The target is a bacterial glyoxalase, and the binder is a 68-residue helical minibinder. The site lies mostly across the target's β-strands and neighbouring loops, where hydrophobic and polar side chains sit side by side.

Target sequence: MSSNARAIFKRAVPYADDAMNLPVADVDVAIPYYEKTFGFRVVSRQEAPHKSVILARDQIKIGLAENSGDPSQEGCYFEVDNVEAAFAEIKGKQPGGGDIEINKHGESTSRVFFVVAPDGLCYMIGQPQPG

Starting binder: ERFRELLEMLFRVLREAFGMSAEEAERVYDRHWERLSEFVGRLAGPGVAPSDEEAERMIREHLRRVLQ

Structure prediction before any mutation:
């Protein structure tokens, strides 16, 4: 194992809206959580038309925006190369953790887990199973 | 376990309330699986924890929005 045996975030798939406009109440309050929990880094900021930030990790970017949307109806699926590694990094048997679940969809199966951020956005993190 | 129960409920709602065959319901789930799985996962978590009756109403409403 390398000291950096961390999952690679490969794809970000928005659930209901644009992954570059995920609603948060306060971008500055949200950023530390995304940096510490998901390992994102800030790559740009805007103040107009509304305060927003672009975050990046590995092969994906997402945007958090003070756009008055409802975070309880929004989220993003993050596809990773190793869901167990992502789970250990993110959940680490921390309070409020769930387990990795099996998800069959069409001819495919994925292993997934869920994280609800303090802003109310729900993220699904998953690894497709070899067919 | 609760995730699986609620996912089964979602398929039942697709068939019964939306008039889909089993094959149609599976195609719809496959097309929208990220969004639908996330919603079910949110309901299965300890924070929301709805009753079966509440979950069915929430699932029906969510599907209505997704399938518009």

Every structure and outcome here is computed, and none has been confirmed by experiment.

## Step 1: E34I

What verdict would you give E34I for binding the target?

Prediction: Favourable; binding goes up sharply.

In the binder's second helix, Glu34 lies against the target's Tyr77 and Met124. Isoleucine keeps both and also reaches Val13 and Tyr15. This largely nonpolar patch probably suits a compact hydrocarbon better than a charge that prefers water. The swap is carried forward.

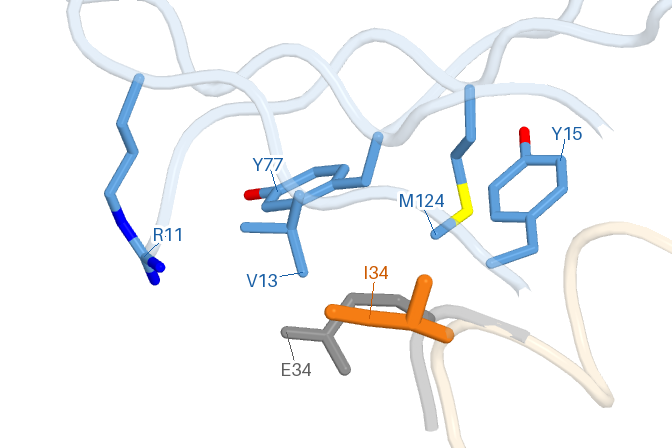
E34I, with the old side chain in gray, the new one in orange, and target residues including Val13, Tyr15, Tyr77 and Met124 in blue. Each close-up shows one of several predicted models, with close polar atoms joined by dashes; the description keeps to bonds found in a majority of the models.

## Step 2: Y29L/D30L

Does Y29L/D30L reduce binding to the target?

Prediction: Yes, it reduces it greatly.

On helix 2, the binder's Tyr29 hydrogen-bonds to target Asn103 and leans on His105, while its neighbour Asp30 meets target His105 and Gly106. Leucine cannot make that hydrogen bond, which may matter, but the variant cannot be placed reliably and neither swap can be singled out. Both are dropped.

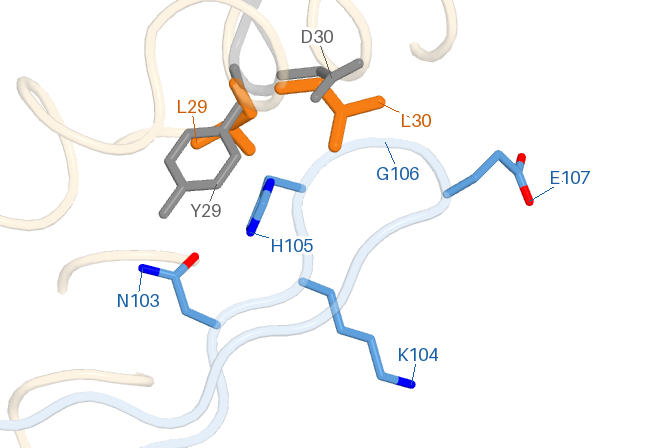
Y29L/D30L laid onto the earlier design's pose, near target Asn103, His105 and Gly106.

## Step 3: E38I/G41A

Before I order E38I/G41A, tell me: does it hurt binding?

Prediction: Yes, binding suffers.

Further along helix 2, Ile38 keeps glutamate's contacts with target Tyr15 and Cys122 and adds Cys76 and Met124. Ala41 rests on target Phe114, which glycine only grazed. Elsewhere, the binder's Phe3, Ile34 and Arg42 each give up a contact, so the added packing may come with a less favourable seating. The pair is set aside.

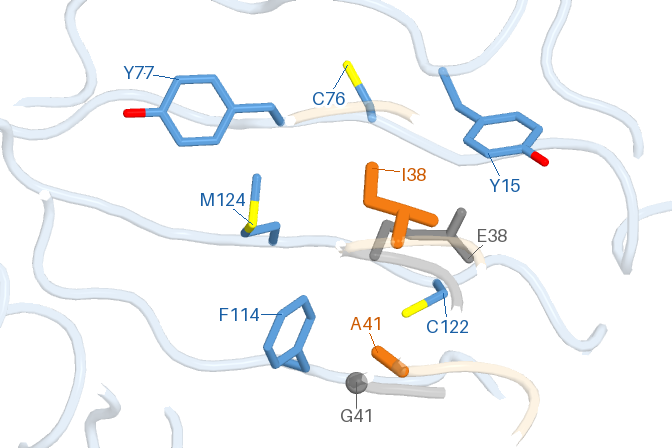
E38I/G41A with target Tyr15, Cys76, Phe114, Cys122 and Met124.

## Step 4: R35N/E38R

What verdict would you give R35N/E38R?

Prediction: Unfavourable; binding goes down.

The binder's Asn35 engages target Tyr15 more than arginine did, and Arg38 meets target Tyr15 and Cys122 as glutamate did. Binder His62 gains a hydrogen bond to that tyrosine, while binder Arg42 loses one to the target's Glu74 backbone. A long, positive side chain may fit poorly at 38, though the swaps are not separated. Neither is kept.

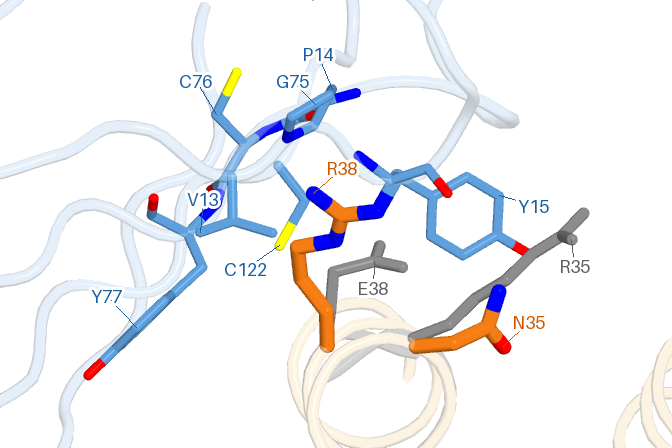
R35N/E38R with target Tyr15, Tyr77 and Cys122.

## Step 5: E38I/G45Y

Does E38I/G45Y reduce binding?

Prediction: No, it increases it.

Binder Ile38 extends beyond glutamate's partners, Tyr15 and Cys122, to the target's Gly75, Cys76 and Met124. In the binder loop after helix 2, Gly45 has no steady partner, whereas tyrosine covers target Gly97, Phe114, Val115 and Val116. Either swap could help by burying nonpolar surface. Both join E34I in the best design so far.

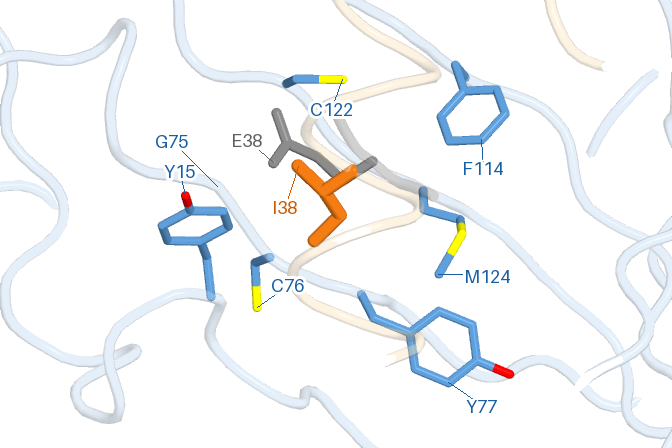
E38I among target Tyr15, Gly75, Cys76, Cys122 and Met124.

## Step 6: D30L/I38F

Before D30L/I38F goes on the order sheet, does it hurt binding?

Prediction: Yes, binding suffers badly.

Binder Leu30 touches target His105 and Gly106, just as aspartate did. Phe38 keeps isoleucine's partners and adds target Tyr77 and Tyr123, so the contacts do not explain the drop. The ring may be too bulky, or leucine may be unwelcome at 30. Both swaps are dropped.

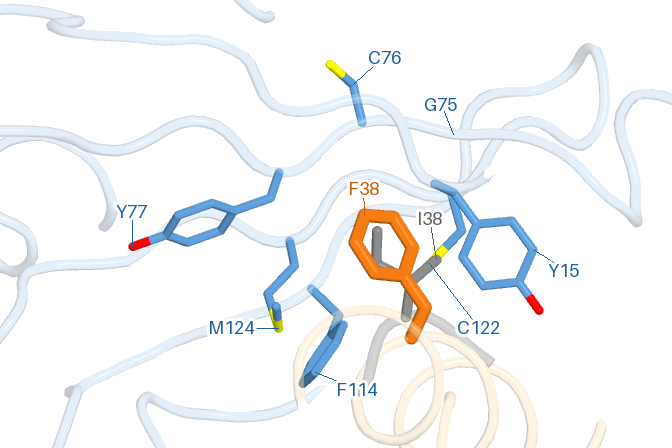
I38F among target Tyr15, Cys76, Tyr77, Cys122 and Met124.

## Step 7: Y45A

What is the verdict on Y45A?

Prediction: Neutral; binding is about flat.

Alanine gives up the tyrosine's packing on the target and only brushes Val116. That broad contact apparently adds little, which hints that Ile38 drives the gain in step 5, although simply replacing the binder's flexible Gly45 could also contribute. Tyr45 stays.

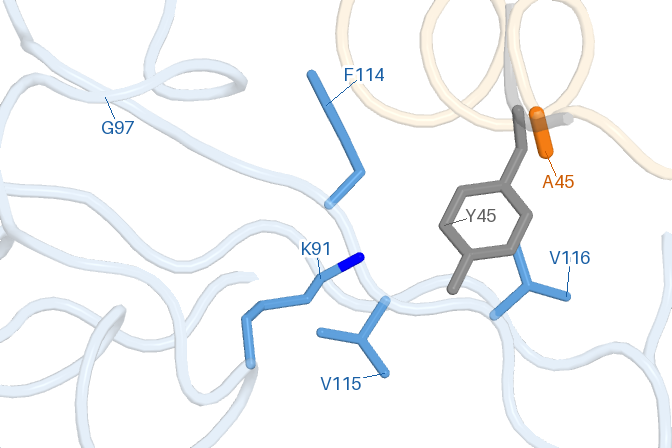
Y45A beside target Gly97, Phe114, Val115 and Val116.

## Step 8: I34F

Does I34F reduce binding to the target?

Prediction: Yes, by a wide margin.

Binder Ile34 touches the target's Val13, Tyr77 and Met124, and phenylalanine retains only Val13 and Tyr77. Both side chains are hydrophobic, so shape is the likely difference: a large, flat ring seems unable to replace a short, branched chain here. Ile34 stays.

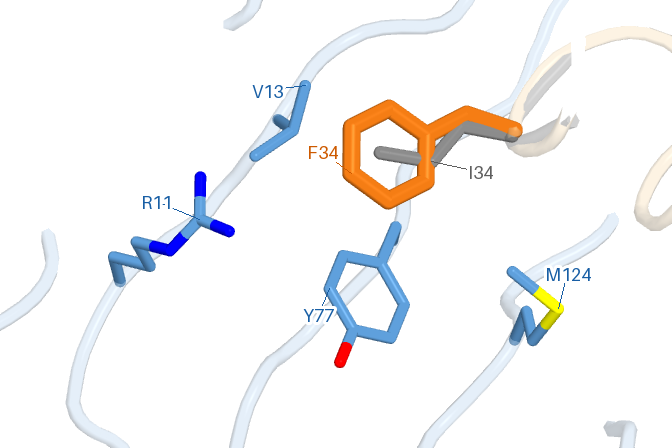
I34F with target Val13, Tyr77 and Met124.

## Step 9: E1S/R35E

Before I order E1S/R35E, does it hurt binding?

Prediction: No, it actually helps.

At the binder's N-terminus, Glu1 hydrogen-bonds through its backbone to target Glu101. Serine also bonds to Glu101, without bringing like charges together. Binder position 35 rests on target Tyr15 before and after its charge reverses. The gain may be electrostatic, from either swap, and both are carried forward.

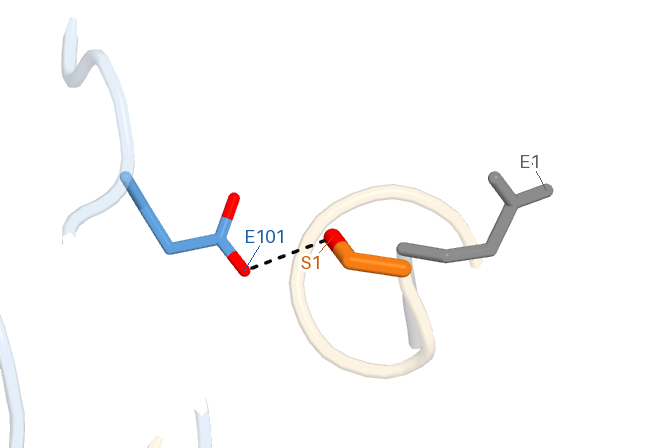
E1S beside target Glu101.

## Step 10: E35I/I38M

How would you judge E35I/I38M for binding?

Prediction: Neutral; binding hardly moves.

Binder Ile35 takes over glutamate's contact with target Tyr15. Met38 covers much the same target surface as isoleucine, apart from Cys122. A flexible hydrophobic chain seems acceptable at 38, at least in this pairing. The best design so far is unchanged.

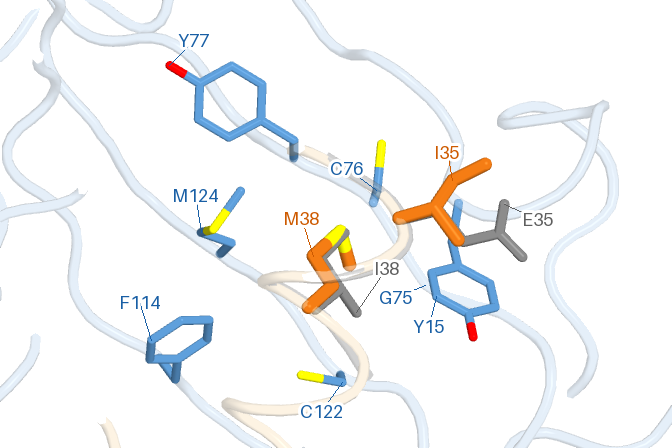
E35I/I38M with target Tyr15, Cys76, Tyr77, Cys122 and Met124.

## Step 11: S1N/Y29Q

Does S1N/Y29Q weaken binding?

Prediction: Yes, it weakens it greatly.

Binder Asn1 preserves the hydrogen bond to target Glu101. Gln29, however, loses tyrosine's bond to target Asn103 and scarcely reaches His105. Together with step 2, this points to the binder's Tyr29 as an anchor, though it is never swapped alone. Neither swap is kept.

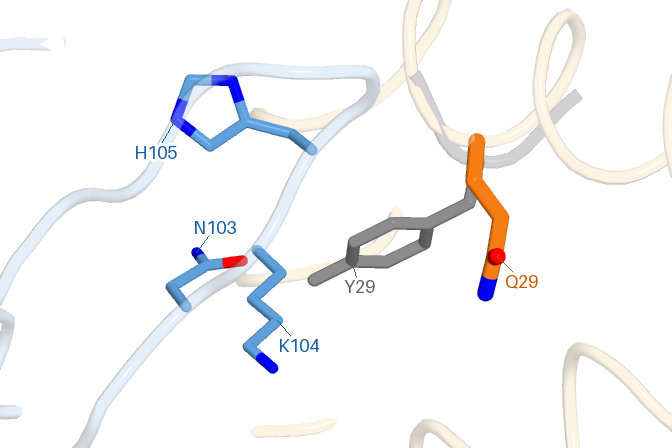
Y29Q beside target Asn103, Lys104 and His105.

## Step 12: D30A

Before I put D30A on the order sheet, does it hurt binding?

Prediction: No, it's essentially neutral.

Binder Asp30 lies against target His105 and Gly106, which alanine only skims. Neither the charge nor the packing appears necessary, although that does not show that a larger leucine is harmless. Asp30 stays.

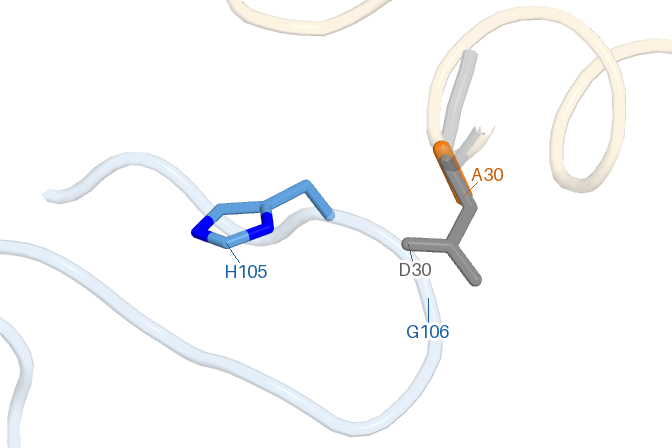
D30A beside target His105 and Gly106.

## Step 13: E23A/P46G

What verdict would you give E23A/P46G?

Prediction: Neutral; binding is about level.

Position 23, in the binder's helix 2, has no lasting target contact as either residue. In the binder loop, Pro46 touches target Gly97, while glycine just grazes target Val116. Neighbouring Tyr45 shifts its contacts too, suggesting that this loop can rearrange at little cost. The pair is not carried forward.

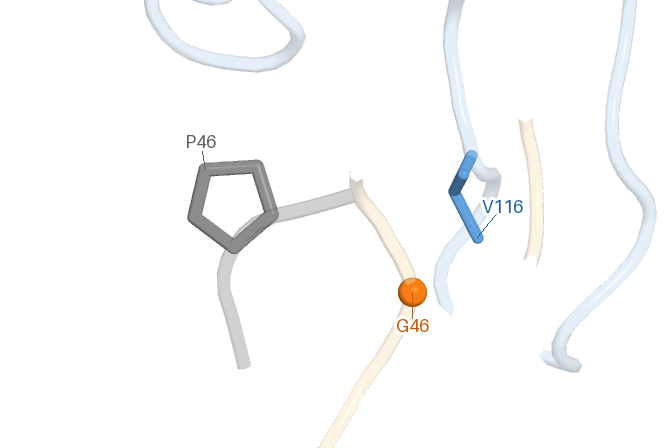
P46G near target Val116, with the old binder laid onto the new pose.

## Step 14: R42Q

Does R42Q reduce binding?

Prediction: Yes, it reduces it.

Late in helix 2, binder Arg42 lies along target Ser72 and Cys122 and hydrogen-bonds to the Gly120 backbone. Glutamine keeps these and adds bonds to the target backbone at Ser72 and Glu74, while the binder's Tyr45 and Pro46 lose some contacts. Arginine's reach, or its charge near acidic Glu74, may be worth more than extra hydrogen bonds. Arg42 stays.

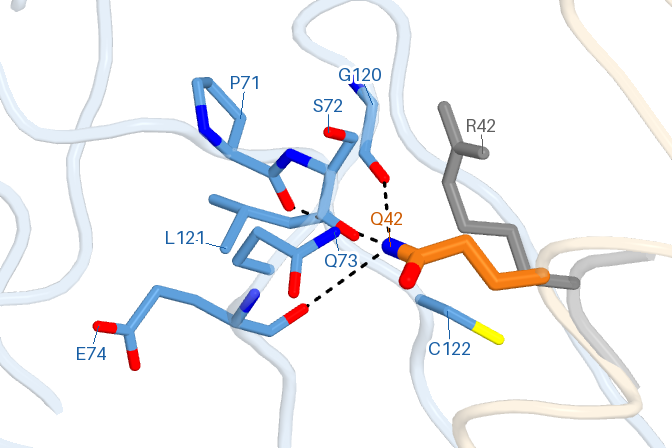
R42Q with target Ser72, Glu74, Gly120 and Cys122.

## Step 15: D30S/G41Y

Before I order D30S/G41Y, tell me: does it hurt binding?

Prediction: Yes, binding suffers.

Binder Ser30 trades aspartate's packing for a hydrogen bond to the target's His105 backbone. Tyr41 presses on target Phe114, Val116 and Cys122, where glycine made little contact, and the binder's Ser1 and Phe3 lose hold of target Glu101. As in step 3, a side chain at 41 may nudge the binder out of place, though neither step isolates it. Both swaps are dropped.

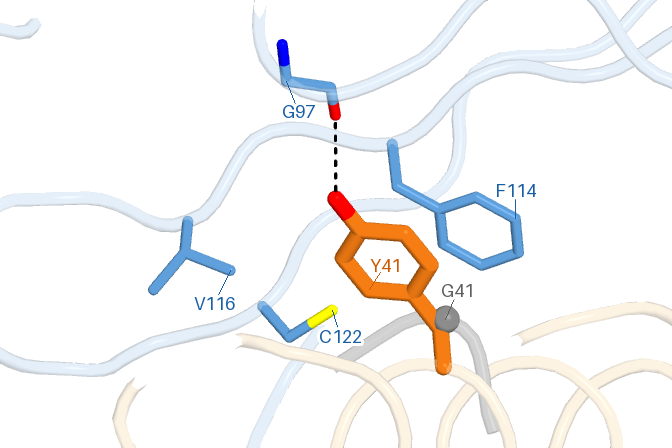
G41Y with target Phe114, Val116 and Cys122.

## Step 16: E35P

What is the verdict on E35P?

Prediction: Neutral; binding is about flat.

Binder Pro35 touches target Tyr15 as glutamate did. Proline usually strains a helix, so this tolerance deserves caution. It does suggest that step 9 owes more to gaining Ser1 or losing Arg35 than to glutamate itself. Glu35 stays.

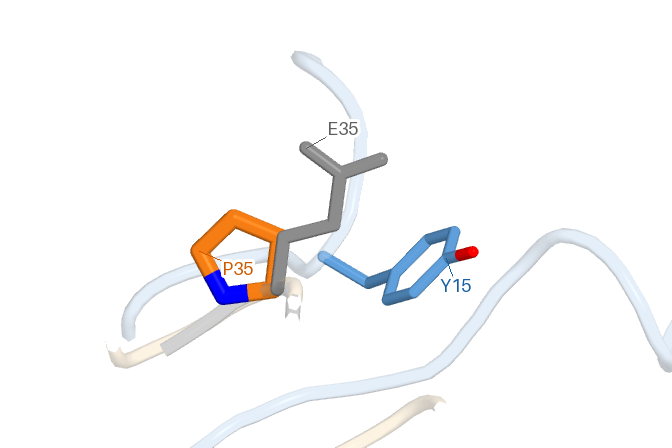
E35P beside target Tyr15.

## What this target wants

The best design overall comes from step 9. It carries E1S/E34I/R35E/E38I/G45Y and is predicted to bind far better than the start, with a confidently modelled interface.

Final binder: SRFRELLEMLFRVLREAFGMSAEEAERVYDRHWIELSIFVGRLAYPGVAPSDEEAERMIREHLRRVLQ

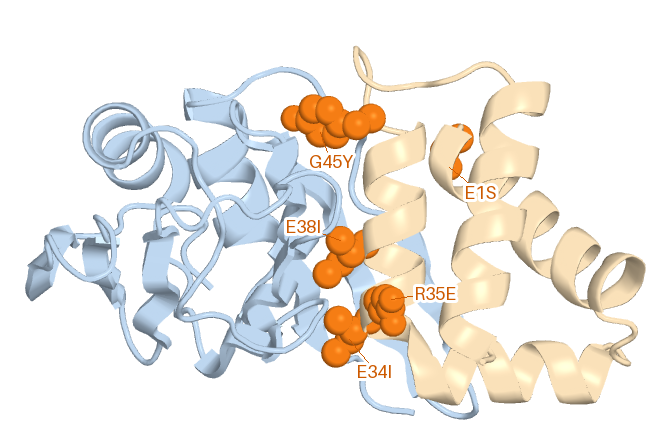
The final complex, with the target in pale blue, the binder in pale orange and side chains that differ from the start as orange spheres.

The predictions favour a binder whose second helix lays medium-sized aliphatic side chains on the target's strands. That means isoleucine at 34, against target Val13 and Tyr77, and isoleucine or perhaps methionine at 38, against target Tyr15, Cys76 and Met124. On either side, they favour binder Tyr29 for target Asn103 and His105, and binder Arg42 for the target's Gly120 backbone. The binder's Phe3, Trp33 and Ser37 also line the interface but are untested, and a small polar residue at position 1 may suit target Glu101.

Binder positions 23, 35, 45 and 46 look more forgiving, and 30 accepts alanine. The predictions argue against glutamate or phenylalanine at 34 and glutamine at 42. Less directly, from paired swaps, they also discourage replacing Tyr29, leucine at 30, a charge or an aromatic ring at 38, and anything larger than glycine at 41. On this surface, a close fit appears to matter more than added contacts.